# Mutating a minibinder against UTP--glucose-1-phosphate uridylyltransferase

The target was UTP--glucose-1-phosphate uridylyltransferase from Acidobacteriota, possibly a single domain of it.

Target sequence: MLFEAIRSACSLVGNEPFAVILPDVLIDAPIPCTRQLISCYERHPGCIIATRTIDPAEADRFGVLDVVPLPDAGDGRTLRVVSVTERPQPGSPFSHYGIFGRYILEPAIFSSIDRTSPGFAGELQLADSRLLSAERAPLYAYLFQGAHYDAGNKLGLVQATVAYALKDPELAQPLQTYWEPLQPPKIKVAV

Starting binder: GKIKKFYIIFSNIDGESFIPFGILAIVNEDDEDSEDELLEILDNVFATDGISPSESAKKLVEKLKKIFPDIKLFDVSDGKLKEISEEEFYKKLS

Computed backbone of the complex, before any changes:
Amino acid sequence: MLFEAIRSACSLVGNEPFAVILPDVLIDAPIPCTRQLISCYERHPGCIIATRTIDPAEADRFGVLDVVPLPDAGDGRTLRVVSVTERPQPGSPFSHYGIFGRYILEPAIFSSIDRTSPGFAGELQLADSRLLSAERAPLYAYLFQGAHYDAGNKLGLVQATVAYALKDPELAQPLQTYWEPLQPPKIKVAV
Amino acid sequence: GKIKKFYIIFSNIDGESFIPFGILAIVNEDDEDSEDELLEILDNVFATDGISPSESAKKLVEKLKKIFPDIKLFDVSDGKLKEISEEEFYKKLS
């Protein structure tokens, strides 16, 4: 569905690079995540995918990237994407890089999508199509700065609400006063 | 002429947590302050008010219209962009 919606946008976007934003991923950063990707794009033209290392135990929640260092990037945050895997490999020896719902894409992606066989789930299919057509636009991942939350589930939304309230000068202290007596009793392990 | 920046926002397309919709915001190069305001809104749209996803989407569109009156709204239920009016958009969120 996501890839088809992006492909449908082709006539509206034309021959211009564009940002794709999935707002059910919340990102709390001093610089908006998409601004961070735009800055990466200005130094490394191509397609840019926002990424972070993820807990391998949670990898089934993400599109997962295989990446290699980009030694000449200079920022320590820009990586070259080698492949995309929707399903985590049990026992992988390396940290996984997840996809976090922010992208800068170039128009060439529409040609790559059309030529790619149907494959993995929609979120990963976008990056796979580009790897099959690497000569048209390079694919990078950017280690974005900021906290992130998944508003698409109940726990993530609660975590975000608390995190944002604790940053509000009017809410932080009252919230902590309210919260303290609700915590379970501390259970000490008798030795 | 000028290089435009296109921001395509998709609500959860495969899930039942959010109503699927699309927004296209076209930002001219000389609107940099408005762009930063947009990007900040888009990073936090579903968390900061503690409200339902439908109310968050309505609030997002209201905020964006104040900054960018030229946004386009889409129903993406068929996996394609179908442009819809503001009236149709709010009806779908009800």

All structures and binding effects below are model predictions, not experimental measurements.

## Round 1: L24D/E40K

For this binder, L24D/E40K was predicted to hinder binding. Leu24, on the binder's second strand, had packed against target Leu12, whereas Asp24 made no steady contact. In the first helix, Lys40 packed on target Pro32, which Glu40 had only grazed. The binder shifted, and its Phe6 left target Val13 and Glu16. Trading hydrophobic packing for a charge at position 24 may have been costly, but neither mutation was tested alone.

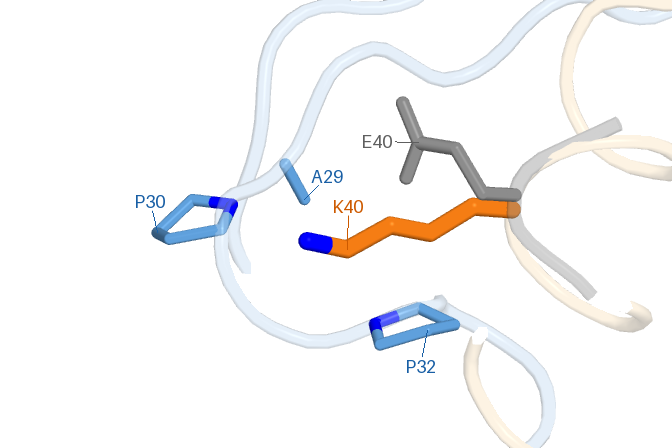
E40K beside target Ala29, Pro30 and Pro32, with the old side chain gray, the new one orange and target residues blue. These views use one predicted model apiece and draw its polar contacts as dashes; the description keeps to bonds found in a majority of the models.

## Round 2: F46L

The predicted effect of F46L on binding was neutral. In the loop after the binder's first helix, Leu46 packed on target Pro23 and Asp24 just as Phe46 had, suggesting that this contact did not require an aromatic ring. The starting design remained the current lead.

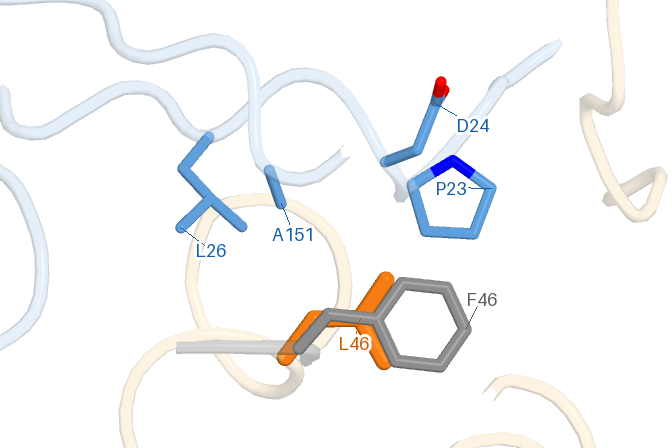
F46L with target Pro23, Asp24, Leu26 and Ala151.

## Round 3: K4N/T48P/K82V

K4N/T48P/K82V improved predicted binding and became the current lead. Binder loop residue Thr48 had made no steady contact, but Pro48 packed on Leu157, Ala160 and Thr161 of a target helix, a largely nonpolar surface suited to its ring. Asn4, like Lys4, only brushed target Glu16, and strand position 82 stayed off the interface. Binder Ser11 gained a hydrogen bond to target Asp24, and binder Lys5 no longer lay near the like-charged target Arg35. Proline's packing was a plausible contributor, although it was not isolated.

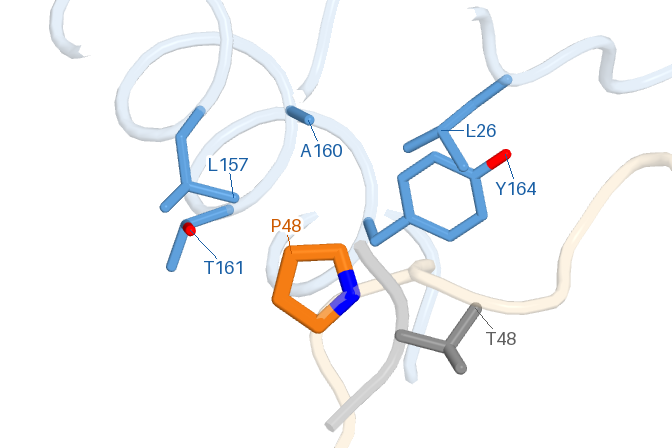
T48P with target Leu26, Leu157, Ala160, Thr161 and Tyr164.

## Round 4: F6I/F10R/L42A

The F6I/F10R/L42A variant was predicted to bind worse than the current lead. Phe6, on the binder's first strand, had packed on target Val13, Glu16 and Phe18, with a backbone hydrogen bond to Ala19. Phe10, just beyond that strand, had packed on target Leu2, Ala5, Ile6 and Val20, with a backbone bond to Ile21. Neither replacement held a steady contact, while helical Ala42 still reached target Ile21, and the binder moved. Arginine was probably a poor match for such nonpolar surroundings, though the three effects could not be separated.

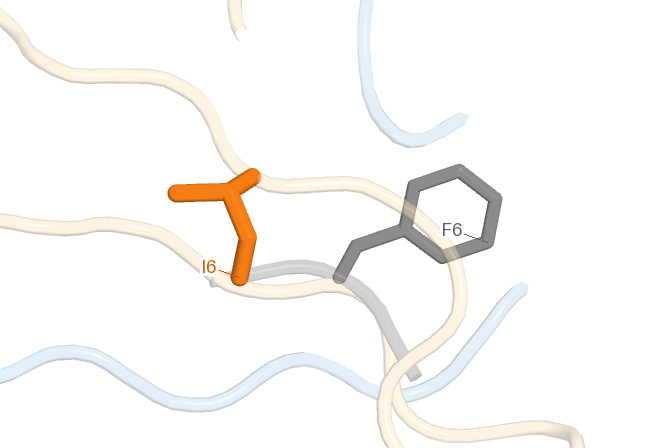
F6I, with the old binder laid onto the new pose and no target residue close enough to draw.

## Round 5: N4R/I13K

N4R/I13K was predicted to hinder binding. Binder Arg4 only grazed target Glu16 and Pro17, forming no salt bridge. Binder loop residue Ile13 had packed on target Met1 and Leu2, and Lys13 lost both. That hydrophobic loss may have outweighed a new contact between binder Leu81 and target Leu12.

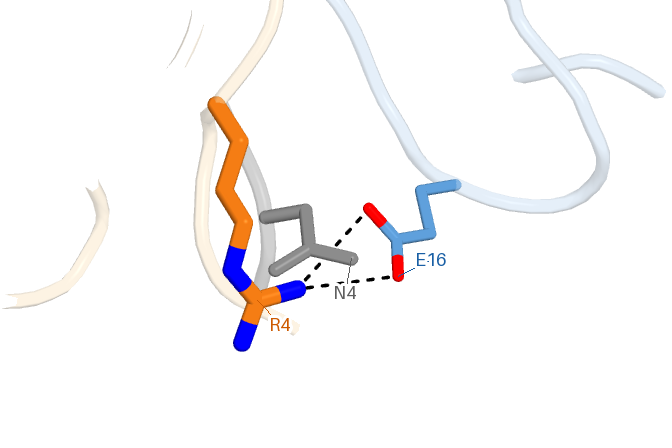
N4R with target Glu16.

## Round 6: K5L

The computed effect of K5L on binding was negative. Lys5, on the binder's first strand, had no steady target contact, whereas Leu5 packed on target Ile38. The contacts did not explain why this apparent gain fared worse.

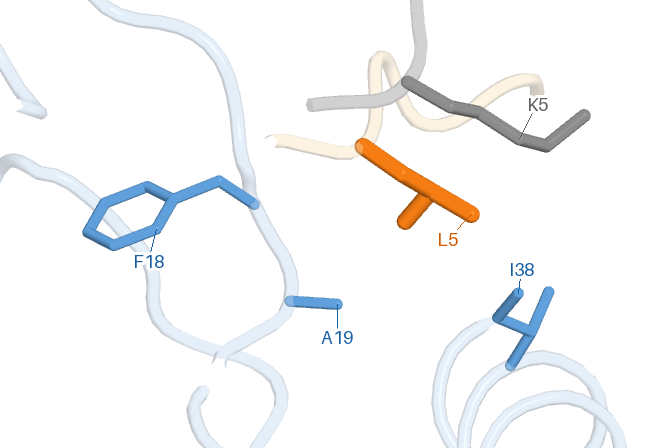
K5L with target Phe18, Ala19 and Ile38.

## Round 7: Y7V/E32D

Relative to the current lead, Y7V/E32D improved predicted binding, and both mutations were carried forward. Binder Tyr7 had packed on target Ala19. Val7 instead packed on target Ala9 and Phe18 and formed backbone hydrogen bonds with Ala19 and Ile21. In the binder's first helix, Asp32 lost the packing and salt bridge that Glu32 had made with target Arg35.

Binder Ile8 had made those same backbone bonds in the starting design, so the first strand appeared to have slipped by one residue along the target's strand. Binder Lys5 now engaged target Val13, and binder Ile9 reached target Ala5. Valine is compact and favors strands, which may have suited this pairing, although E32D could also have contributed.

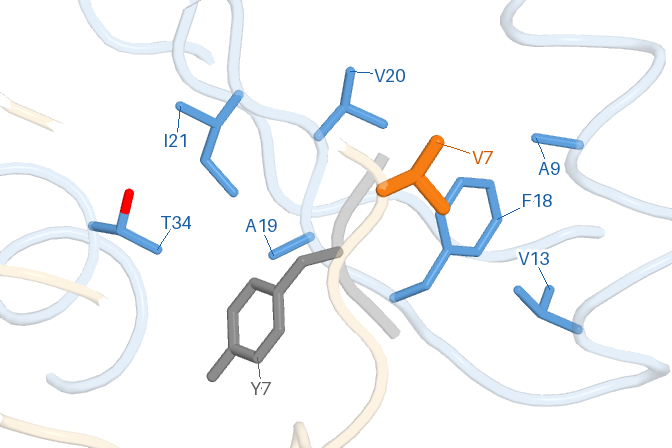
Y7V with target Ala9, Val13, Phe18, Ala19, Val20, Ile21 and Thr34.

## Round 8: I3Y/S11T

The I3Y/S11T variant was predicted to bind far worse. Binder loop residue Ile3 had nestled among target Pro17, Phe18, Ile38, Tyr41 and Ile104, whereas Tyr3 merely skimmed Glu16. Binder position 11 remained marginal, brushing target Pro23 instead of Asp24. The binder shifted, and its Lys5 lost target Val13 and a salt bridge to Glu16. Tyrosine was possibly too large for the hydrophobic pocket.

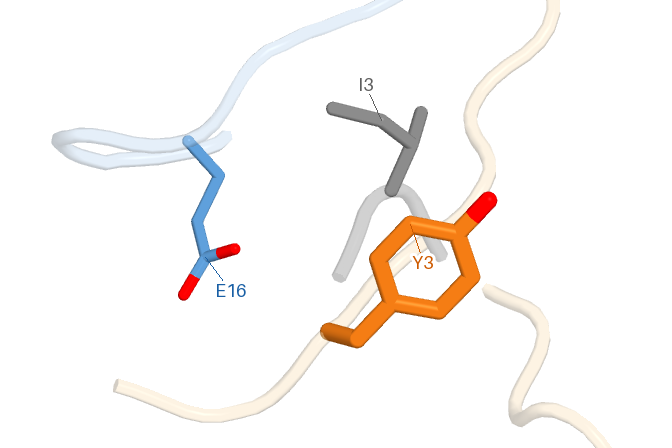
I3Y with target Glu16, the old binder laid onto the new pose.

## Round 9: K5E/I9V/A47L

K5E/I9V/A47L was predicted to hinder binding. On the binder's first strand, Glu5 kept its packing on target Val13 and its backbone bond to Ala19, but lost the hydrogen bond to the Val13 backbone and the salt bridge to Glu16, whose charge it now shared. The shorter Val9 retained target Leu2 and the backbone bond to Ile21 but lost Ala5, Ile6 and Leu22. Binder Leu47 packed on target Tyr164 as Ala47 had, while neighboring Pro48 left target Ala160 and Thr161. Any of these losses could have mattered.

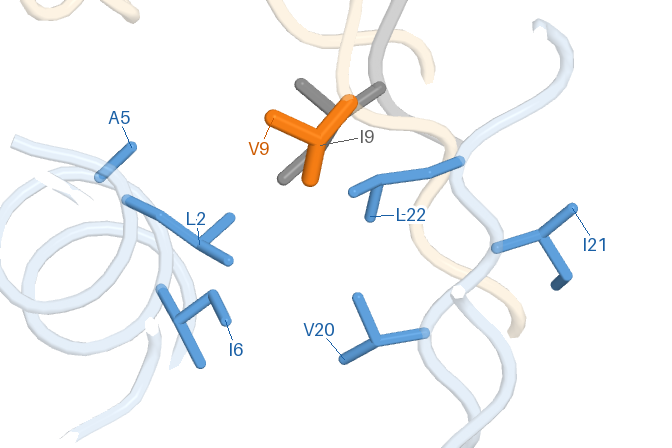
I9V with target Leu2, Ala5, Ile6, Val20, Ile21 and Leu22.

## Round 10: E40L/F46Y

The predicted effect of E40L/F46Y was strongly negative. Binder Glu40 had grazed target Pro32, and binder Phe46 had packed on target Pro23 and Asp24. The variant could not be placed reliably on the target, so its contacts offered no explanation. Leucine had been tolerated at position 46, but whether tyrosine's hydroxyl or Leu40 was responsible here remained unknown.

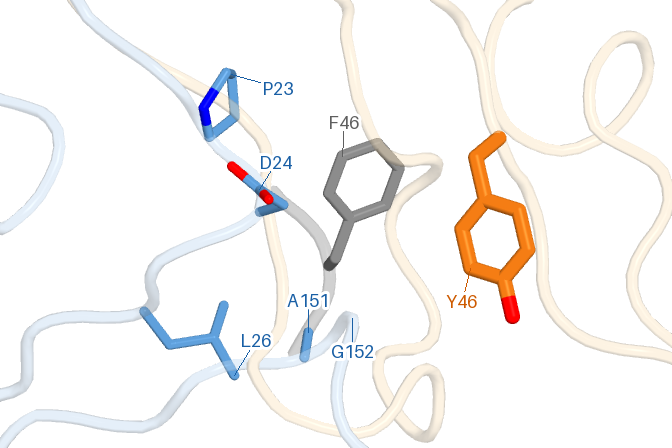
F46Y with target Pro23, Asp24, Leu26, Ala151 and Gly152, the variant laid onto the earlier design's pose.

## Round 11: I8E

I8E sharply reduced predicted binding. Ile8, on the binder's first strand, had packed on target Pro23, and Glu8 lay against both Ile21 and Pro23. Nearby, binder Phe6 lost target Ile21, Ile9 lost target Leu2, and Lys5 lost its hydrogen bond to target Val13. A carboxylate is costly to bury against nonpolar residues, which probably unsettled the strand.

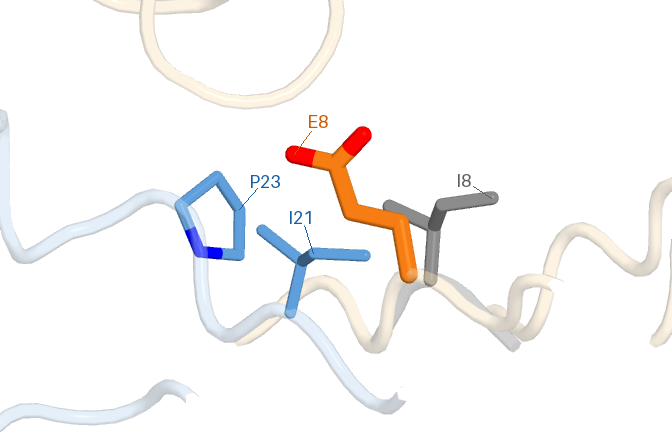
I8E with target Ile21 and Pro23.

## Round 12: V7I/E29D

The V7I/E29D variant was expected to bind about as well as the current lead and was not retained. Binder Ile7 kept target Phe18 and both backbone bonds, though not the contact with Ala9. Binder loop position 29 stayed off the interface. The preserved strand pairing may explain the small effect.

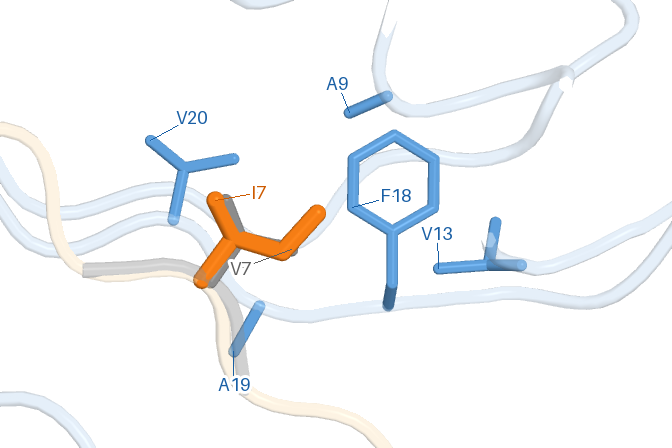
V7I with target Ala9, Val13, Phe18, Ala19 and Val20.

## Round 13: D43W/P48T

D43W/P48T was predicted to hinder binding severely. Asp43, in the binder's first helix, had formed a salt bridge with target Arg102, hydrogen-bonded to the backbones of Ile27 and Cys33, and packed on Ile27 and Pro32. Bulky, uncharged Trp43 exchanged all of this for packing on target Tyr164. Reverting binder position 48 to threonine also removed its contacts with target Ala160 and Thr161. Because earlier designs had accommodated Thr48, losing the aspartate's network was probably the larger cost.

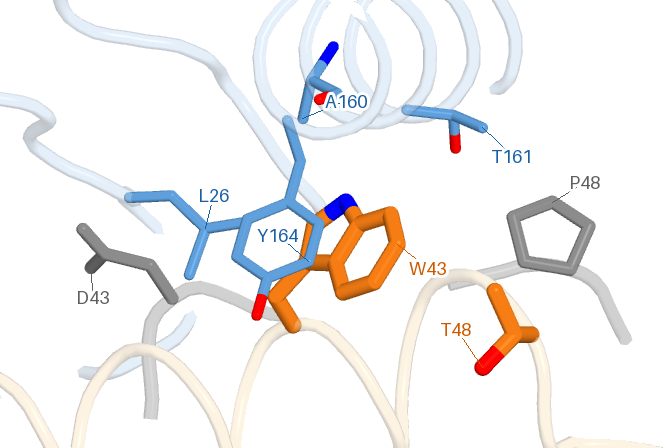
D43W/P48T with target Leu26, Ala160, Thr161 and Tyr164, the old binder laid onto the new pose.

## Round 14: A25V

The computed effect of A25V was positive, and the variant became the current lead. Position 25, on the binder's second strand, made no steady target contact before or after, and binder Lys5 lost its hydrogen bond to target Val13. The contacts therefore did not explain the gain, although valine may have steadied the binder's own sheet.

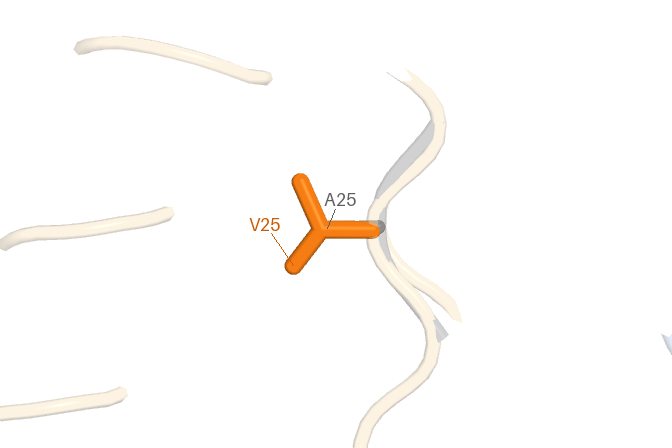
A25V, with no target residue close enough to draw.

## Round 15: V7A

V7A left predicted binding essentially unchanged and was not retained. Binder Ala7 lost target Ala9 but kept Phe18 and the backbone bonds to Ala19 and Ile21. Together with round 12, this suggested that strand pairing mattered more here than the exact size of a small aliphatic side chain.

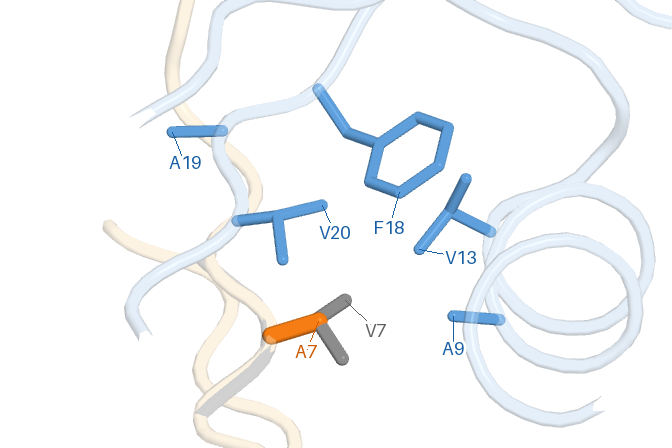
V7A with target Ala9, Val13, Phe18, Ala19 and Val20.

## Final design and target preferences

The best design came from round 14 and carried K4N/Y7V/A25V/E32D/T48P/K82V. It was predicted to bind far better than the starting binder, with a confidently modelled interface.

Final binder: GKINKFVIIFSNIDGESFIPFGILVIVNEDDDDSEDELLEILDNVFAPDGISPSESAKKLVEKLKKIFPDIKLFDVSDGKLVEISEEEFYKKLS

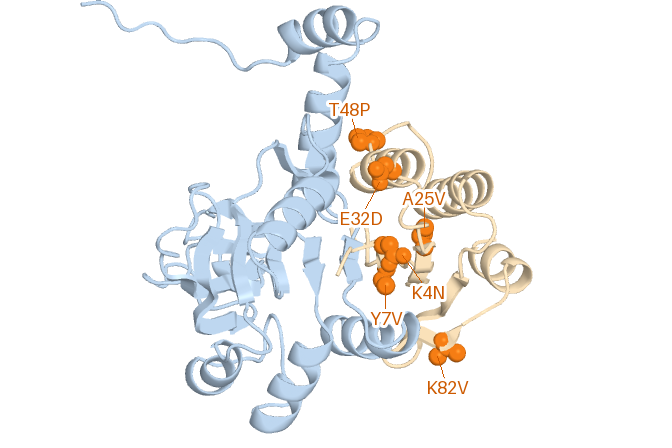
The whole final complex, with the target pale blue, the binder pale orange and side chains that differ from the start shown as orange spheres.

The predictions favored a binder strand paired with target Ala19 and Ile21 through the backbones of positions 5, 7 and 9. Its side chains were mostly nonpolar: phenylalanine at 6 against target Ile21 and Ile38, valine, isoleucine or alanine at 7 against Phe18, isoleucine at 8 against Pro23, and isoleucine at 9 against Leu2, Ala5, Ile6 and Leu22. At the strand's start, Ile3 occupied a hydrophobic pocket and Lys5 paired with target Glu16.

Beyond the strand, the predictions favored aspartate at binder position 43 for target Arg102, phenylalanine or leucine at 46 for target Pro23, proline at 48 for target Ala160 and Thr161, and valine at 25 within the binder's sheet. Binder Glu35 and Asp36 formed salt bridges with target Arg35, and Phe74 and Leu81 covered target Leu12, but these positions were never varied.

The clearest change to avoid was a charge against nonpolar target surface, shown alone by I8E and echoed in combinations at binder positions 10, 13 and 24. Replacing Lys5, putting large aromatics at 3 or 43, and combining Leu40 with Tyr46 were also disfavored in the predictions, although most of that evidence came from combined mutations.